Mutations in a Minibinder Modelled against a Cupin Protein

The starting design is a 63-residue minibinder that lays two helices and a C-terminal loop against its target, a mannose-6-phosphate isomerase-like protein of the cupin superfamily from Actinomycetota. All structures and outcomes here come from computational prediction, and none from binding measurements.

Target: MSRTAAPLSLSALVELVQDLAADPSTWAPRLERHPDRRWWTRLAGDDTVDVWLITWPGGGSTDLHDHGSSSAAFTVVEGVLEEVRPEPSGGLEAADLREGQVQWVAPGVVHDVRNATSTPAASIHAYSPPLEQMTYYRRAPGGLEPAYTITGDEPEQAW

Starting design: MTRKQRKQLRIARRHLAYLKERRDAGENVETPESMIRDVEAAIRDFLEEIARGGEPEQSRPII

This is the structural model for those sequences.
Amino acid sequence: MSRTAAPLSLSALVELVQDLAADPSTWAPRLERHPDRRWWTRLAGDDTVDVWLITWPGGGSTDLHDHGSSSAAFTVVEGVLEEVRPEPSGGLEAADLREGQVQWVAPGVVHDVRNATSTPAASIHAYSPPLEQMTYYRRAPGGLEPAYTITGDEPEQAW
Amino acid sequence: MTRKQRKQLRIARRHLAYLKERRDAGENVETPESMIRDVEAAIRDFLEEIARGGEPEQSRPII
């Protein structure tokens, strides 16, 4: 059996996070809420997909980033999160995700996710293929420009 | 510490350095400070688990 698997489609990722969210026994016993930092743990993972549970204190955020070549889907299981995306016009557009709502993120799409409330939130995130790269962006007069890239494939010899 | 663990820690420390540089530059201070707390806590948890002889949870992805 091949160990190199094709990535899941966006619709498969959406269904996966919806199914996990709908069964609290898969995530609720694992939750840790921290008042001053985000917290995360892996719920599941293989060569094809990685699934994370994330908790968000009030004011917690990720800043503008992408997921490299990975597709993503996430759903809110507690509280409310705000997703921010760039508009074609060059500004940013925000939308709330409430419990039971799911968002998908195509490869290369830039977004920011934050808990803009004072109440704790939690979400389930799935990525396919598993995350290997994230680029963070800053705003500039011409739009967004890459500012920093995290990658899991570091050279064996680092200087 | 294993080679994989050293790599994970290096990646987290580089990310932290970037966040601190951004904070010191004065842009969007609330977001960098929030993420600094996240990454500092993740590094602390990672090192504490290693000290206990366990396998730390991965500090990635920071999303």

The first helix runs along target Tyr148 and Ile150 and forms salt bridges with target Glu154 and Glu156. The second touches target Arg37, Arg38, Trp40 and Asp63, while the loop reaches target Trp40, Ile54 and Tyr127. Each candidate is made from the running best and compared with it. Mutated positions always belong to the binder.

1. Ala42Pro replaces a second-helix alanine that rests on target Trp40. The candidate ranks far lower. Proline still touches Trp40, but binder Met35 loses target Tyr136. Proline lacks the amide hydrogen a helix needs, and its ring may fit poorly so near the tryptophan.

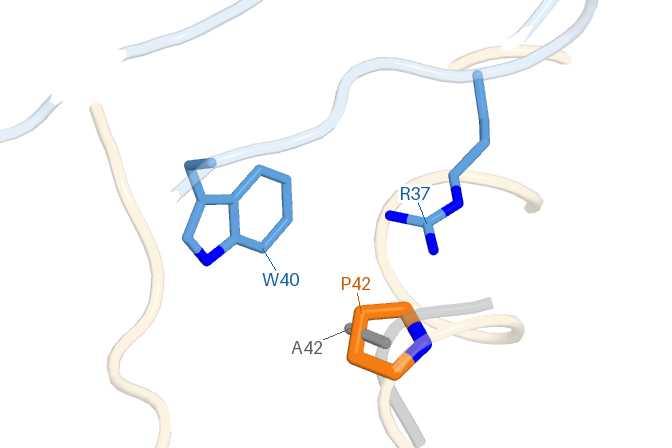
Ala42Pro beside target Arg37 and Trp40, with the old side chain gray, the new one orange and target residues blue. Here and below, any dashes link polar atoms that lie close in one sampled model; the text follows the consensus of the predictions, so the two can differ.

2. Arg14Ser + Ala41Gly + Pro61Ala alters a salt bridge to target Glu154, a contact with target Arg37 and a proline grazing target Trp40 and Met134. The ranking is essentially unchanged. Ser14 trades the salt bridge for a hydrogen bond to target Tyr148, possibly compensating, while the other two positions make little contact.

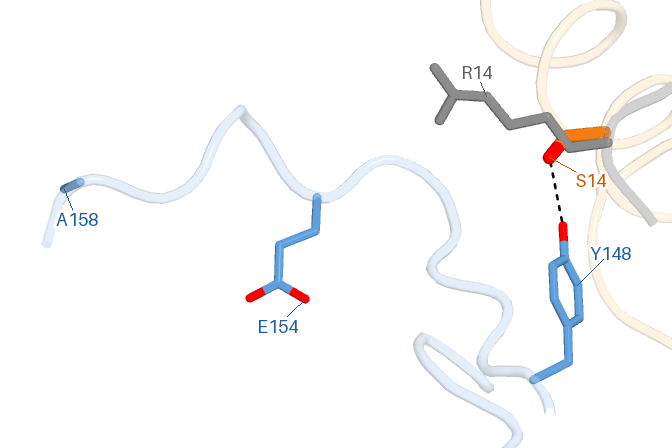
Arg14Ser with target Tyr148, Glu154 and Ala158.

3. Ile62Leu changes a loop residue lying against target Trp40. The predicted effect is neutral. Leucine moves to target Leu131, Met134 and Ile150, and binder Ile63 takes over Trp40, suggesting that the loop has several comparable hydrophobic placements.

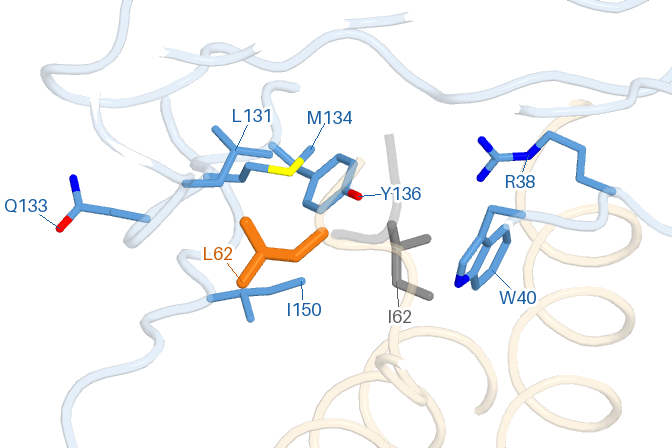
Ile62Leu with target residues including Trp40, Leu131, Met134 and Ile150.

4. Ala42Gly removes the methyl group that meets target Trp40. This candidate ranks higher and becomes the running best. Glycine only brushes target Arg37 and Trp40, so no added contact explains the gain. Given the proline result, this spot may favor minimal bulk.

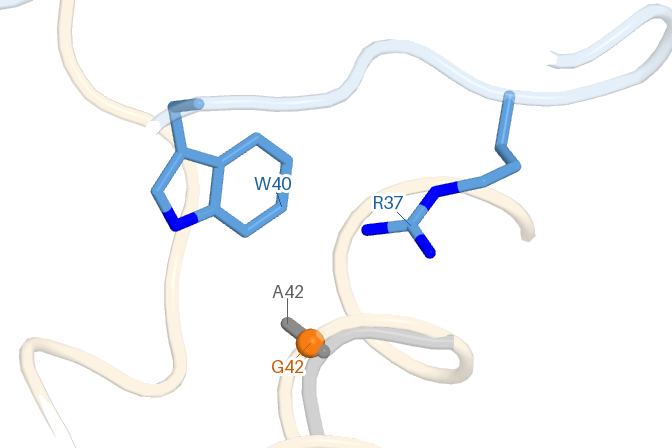
Ala42Gly beside target Arg37 and Trp40.

5. Tyr18Phe + Asp45Glu + Ile63Val changes residues touching, respectively, target Ala147 and Tyr148, target Arg37, and target Trp56, Thr62, His65 and Val113. The candidate is predicted to bind far worse. Phe18 and Glu45 keep their partners, whereas Val63 reaches only target Thr62 and Met134. Reduced packing could contribute, but no mutation is isolated.

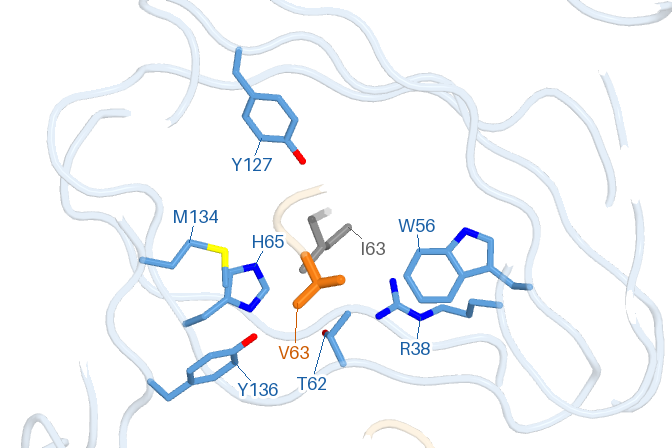
Ile63Val with target residues including Trp56, Thr62, His65 and Met134.

6. Arg14Glu reverses the charge of a residue paired with target Glu154 and bonded through its backbone to target Tyr148. It ranks about level with the running best. Glutamate loses both interactions and barely reaches Tyr148, so the salt bridge appears dispensable.

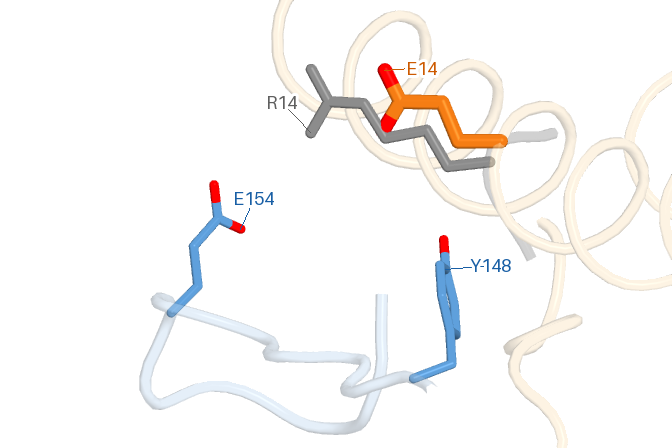
Arg14Glu with target Tyr148 and Glu154.

7. Asp38Asn + Ile62Val neutralizes an aspartate that engages target Arg38 and Trp40, and shortens an isoleucine now resting on target Trp52 and Tyr127. The predicted effect is strongly negative. The model cannot place the binder reliably, so new contacts are unknown. Losing the charge opposite Arg38 is a plausible cause, though valine may share responsibility.

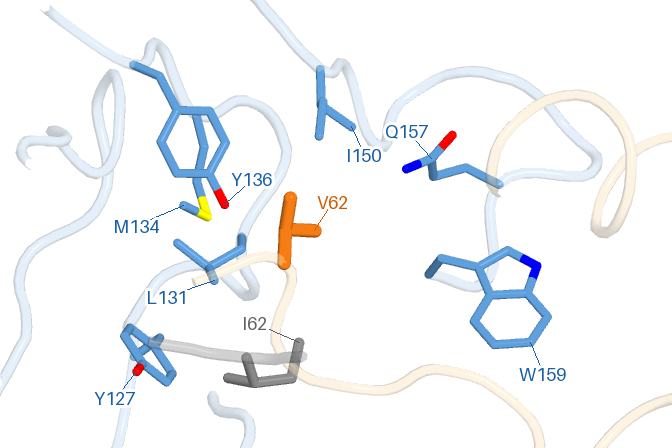
Ile62Val with target residues including Tyr127, Leu131 and Met134.

8. Ile11Leu + Gln58Tyr + Ile62Tyr replaces a light contact near target Ile150, a residue whose backbone bonds to target Trp40, and the isoleucine on target Trp52 and Tyr127. The combination is computed to be unfavorable. Leu11 stays peripheral, Tyr58 finds no stable partner, and Tyr62 shifts to target Leu131 and Met134. The two large rings may displace the loop.

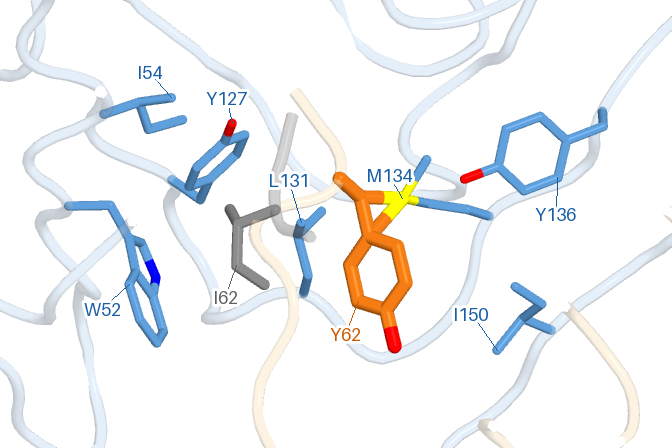
Ile62Tyr with target residues including Trp52, Tyr127, Leu131 and Met134.

9. Ser34Glu + Arg60Gln changes a serine hydrogen-bonded to the backbone of target Ser61 and an arginine lying on target Ile150. The candidate ranks worse. Gln60 retains Ile150, but Glu34 loses the hydrogen bond. Glutamate may be too long for that close backbone contact, although the two effects cannot be separated.

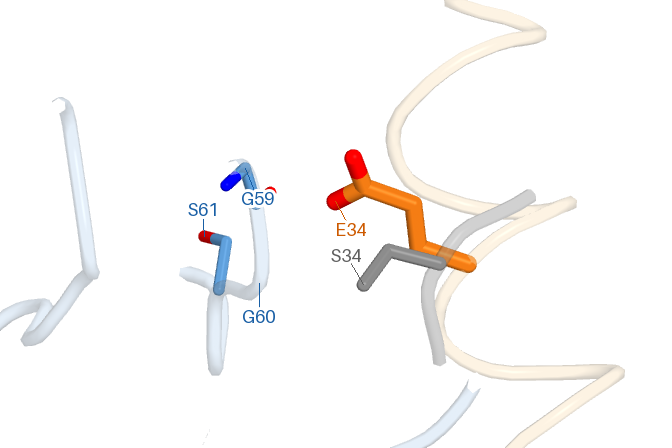
Ser34Glu beside target Gly59, Gly60 and Ser61.

10. Gln58Pro constrains a loop position whose backbone bonds to target Trp40. The ranking hardly moves. Proline preserves the bond and adds packing on target Trp52, perhaps offset by binder Met35 losing target Asp63.

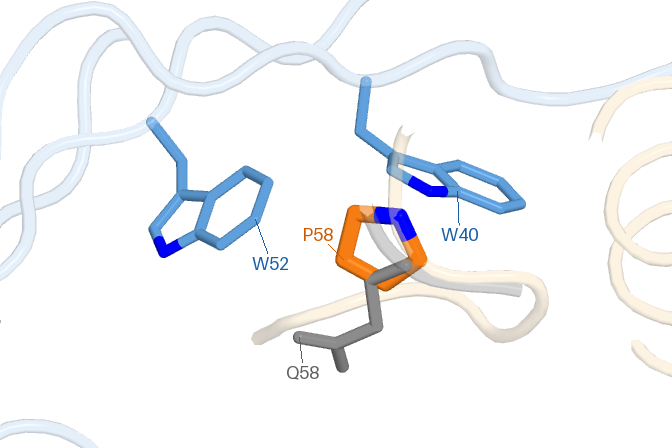
Gln58Pro with target Trp40 and Trp52.

11. Tyr18Met + Thr31His + Arg37Asn alters contacts with target Ala147 and Tyr148, target Asp63, and target Asp36, respectively. The candidate is predicted to bind about as well. Met18 keeps Tyr148, while His31 and Asn37 scarcely touch the target. New hydrogen bonds from binder His15 to target Tyr148 and binder Arg22 to target Tyr137 may balance the losses.

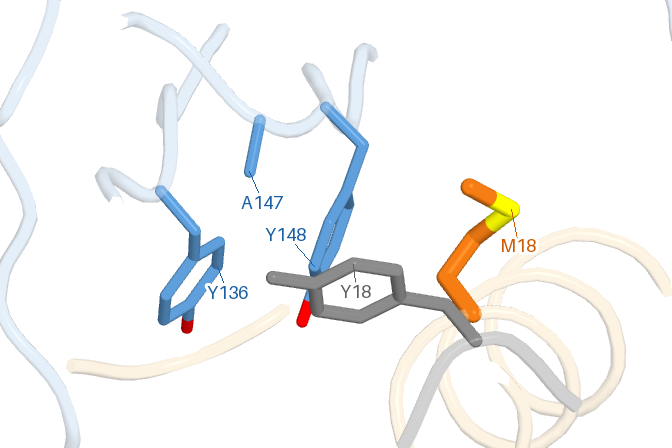
Tyr18Met with target Tyr136, Ala147 and Tyr148.

12. Ile62Pro replaces the isoleucine on target Trp52 and Tyr127. The mutation is computed to be favorable and is carried forward. Proline nestles against target Trp40, Trp52 and Ile54, and binder Glu57 and Gln58 also gain packing on Trp52. Its compact ring probably suits the aromatic surface while restricting the loop's freedom.

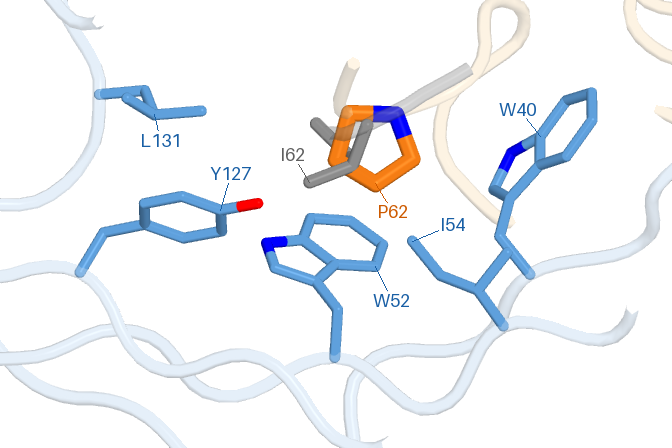
Ile62Pro with target Trp40, Trp52, Ile54, Tyr127 and Leu131.

13. Arg14Glu + Gln58Pro + Ser59Pro changes the partner of target Glu154, a residue contacting target Trp40 and Trp52, and a serine grazing Trp40. The candidate ranks better, and all three mutations are kept. Only the salt bridge is lost at these positions, and binder Arg60 gains a hydrogen bond to target Tyr136. Loop stiffening may help, but Ser59Pro is untested alone and the others were individually neutral in an earlier design.

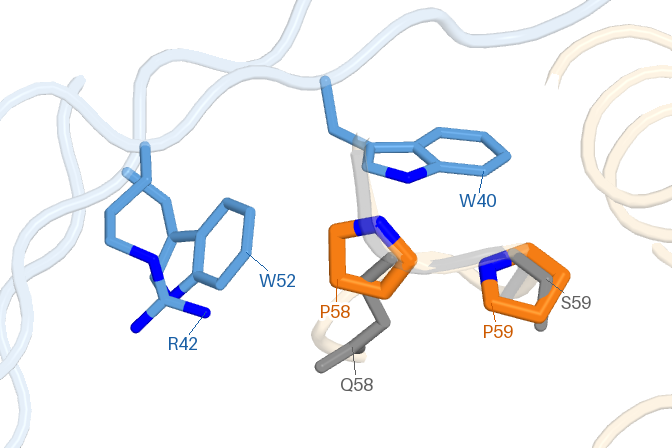
Gln58Pro and Ser59Pro with target Trp40, Arg42 and Trp52.

14. Thr31Ile removes the hydroxyl from a residue resting on target Asp63. No appreciable change is predicted. Isoleucine makes the same contact, suggesting that the hydroxyl contributes little.

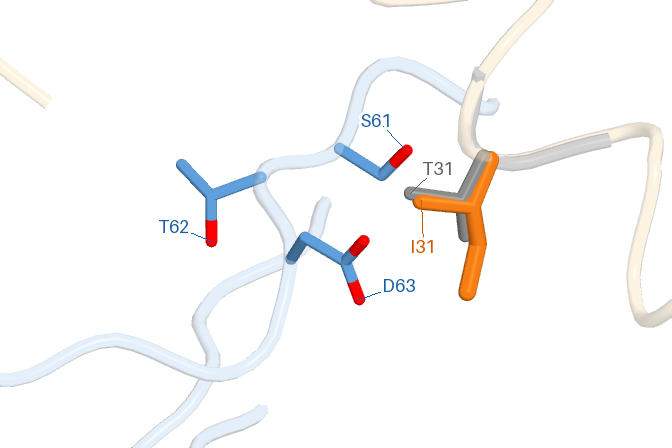
Thr31Ile with target Ser61, Thr62 and Asp63.

15. Ser34Val + Arg37Leu + Pro59Ala replaces residues hydrogen-bonded to the backbones of target Ser61 and Asp36, plus a proline skimming target Trp40. The predicted effect is negative. All three new residues make only faint contact. Valine and leucine side chains cannot supply the lost bonds, and alanine may also loosen the loop.

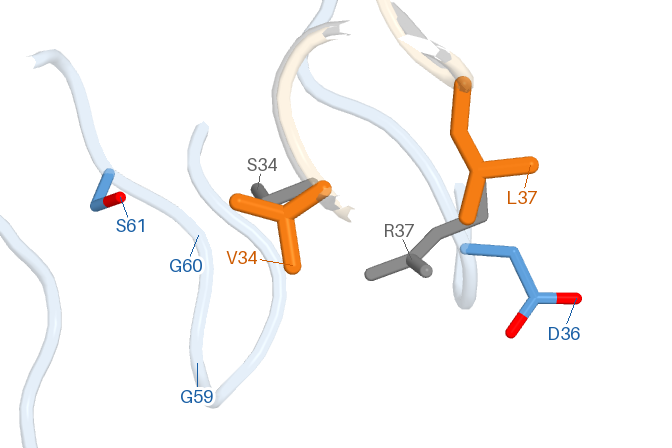
Ser34Val and Arg37Leu with target Asp36, Gly59, Gly60 and Ser61.

16. Arg22Tyr + Pro32Ala replaces an arginine salt-bridged to target Asp63 and a second-helix proline without steady target contact. This pair ranks higher and becomes the running best. Tyr22 hydrogen-bonds to Asp63, Ala32 stays off the interface, and binder Lys4 and Gln8 gain hydrogen bonds to target Glu154 and Asp153. The tyrosine's fit, a more regular helix, or both could be responsible.

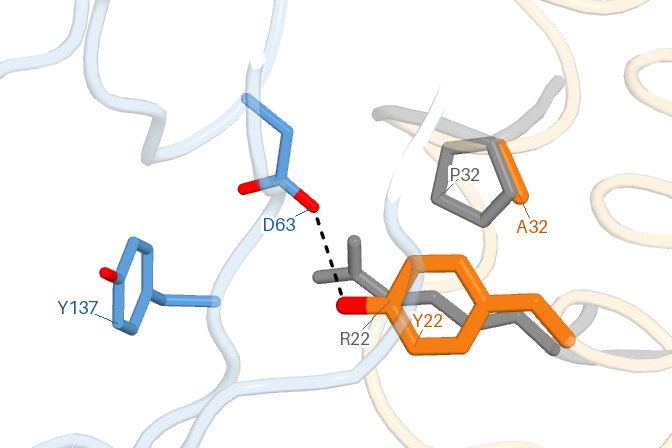
Arg22Tyr and Pro32Ala with target Asp63 and Tyr137.

17. Lys4Arg + Arg60Phe changes a lysine engaging target Glu154 and Glu156 and an arginine contacting target Trp40, Tyr136 and Ile150. The candidate ranks about the same. Both new residues reach target Trp159, and Phe60 keeps the backbone bond to Trp40. These contacts apparently offset the lost salt bridge to Glu156 and hydrogen bond to Tyr136.

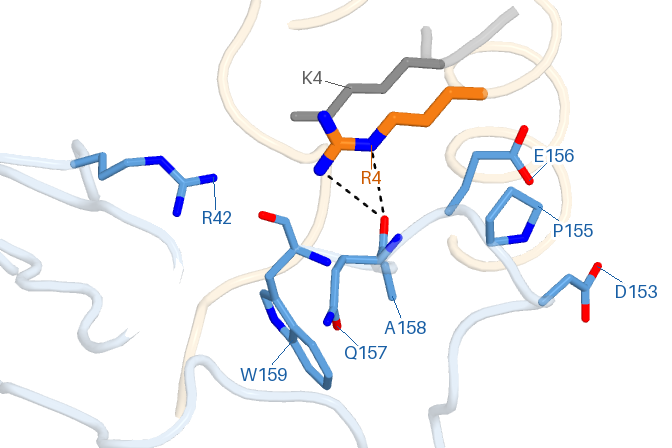
Lys4Arg with target residues including Arg42, Glu156, Gln157 and Trp159.

18. Ile11Glu + Ala41Gly + Ile63Val alters packing on target Ile150 and Thr151, target Arg37, and target Ile54, His65 and Met134, respectively. The set is computed to be neutral. Glu11 hydrogen-bonds to Thr151, Gly41 loses most of its contact, and Val63 exchanges Ile54 for target Tyr136 while keeping its backbone bond to target Arg38. Valine therefore seems tolerable in this setting.

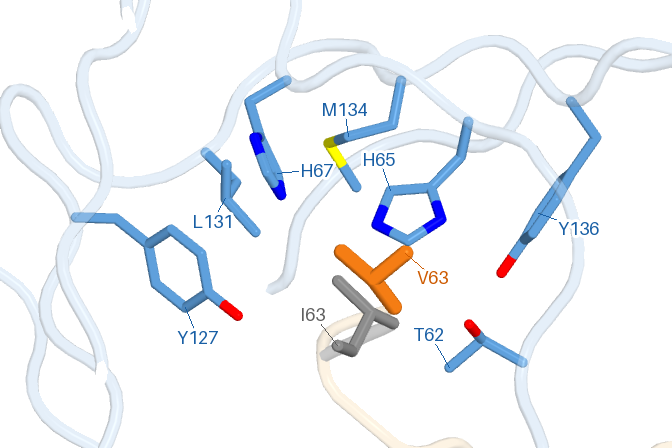
Ile63Val with target residues including His65, Met134 and Tyr136.

19. Pro61Glu + Pro62Ile replaces prolines that lie on target Arg38 and Trp40, and on target Trp40, Trp52 and Ile54. The candidate ranks far worse. No reliable placement emerges. Reversing the favorable Ile62Pro mutation probably contributes, and glutamate may further weaken the loop's rigidity and aromatic packing.

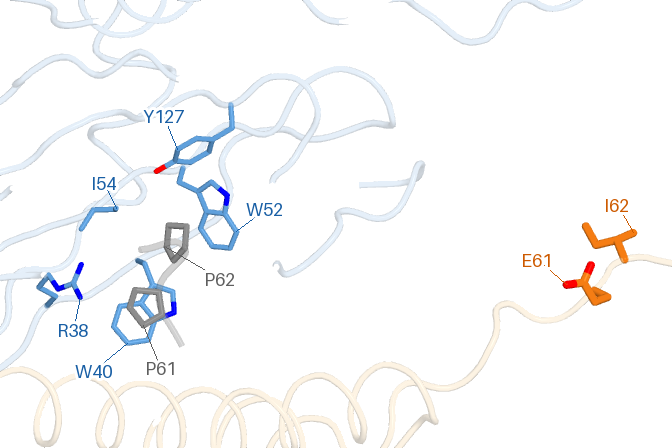
Pro61Glu and Pro62Ile, laid onto the earlier design's pose, with target Arg38, Trp40, Trp52, Ile54 and Tyr127.

The overall best is candidate 16, carrying Arg14Glu + Arg22Tyr + Pro32Ala + Ala42Gly + Gln58Pro + Ser59Pro + Ile62Pro. It ranks far above the starting design, and its interface is predicted with confidence.

Final design: MTRKQRKQLRIAREHLAYLKEYRDAGENVETAESMIRDVEAGIRDFLEEIARGGEPEPPRPPI

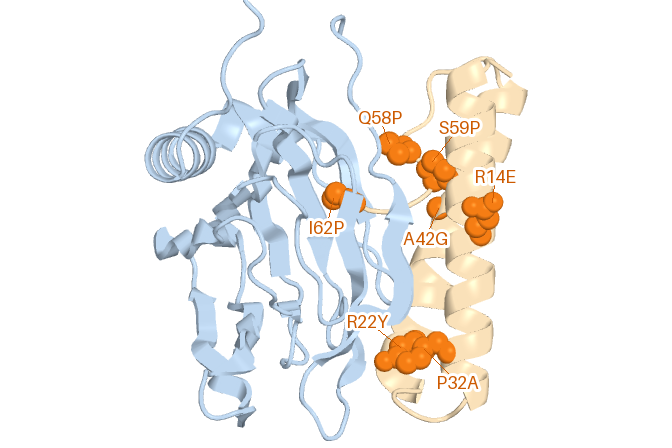
The whole final complex, target pale blue and binder pale orange, with side chains that differ from the start as orange spheres.

The predictions favor a proline-rich loop over target Trp40, Trp52 and Ile54, with backbone hydrogen bonds to target Trp40 and Arg38 and a hydrophobic residue at binder position 63. Proline at binder position 62 and glycine at 42 have the clearest support, since each improves the ranking alone. On the second helix, the evidence from combined mutations favors keeping binder Asp38 opposite target Arg38 and a small hydrogen-bond donor, Ser34, beside target Ser61. Binder His15, Tyr18 and Met35 cover the patch around target Tyr136 and Tyr148, and binder Tyr22 offers a hydroxyl to target Asp63. Binder positions 14 and 31 appear permissive. The predictions argue against proline at binder position 42 and, less directly, against neutralizing Asp38, placing tyrosines at 58 and 62 together, or removing the paired prolines at 61 and 62.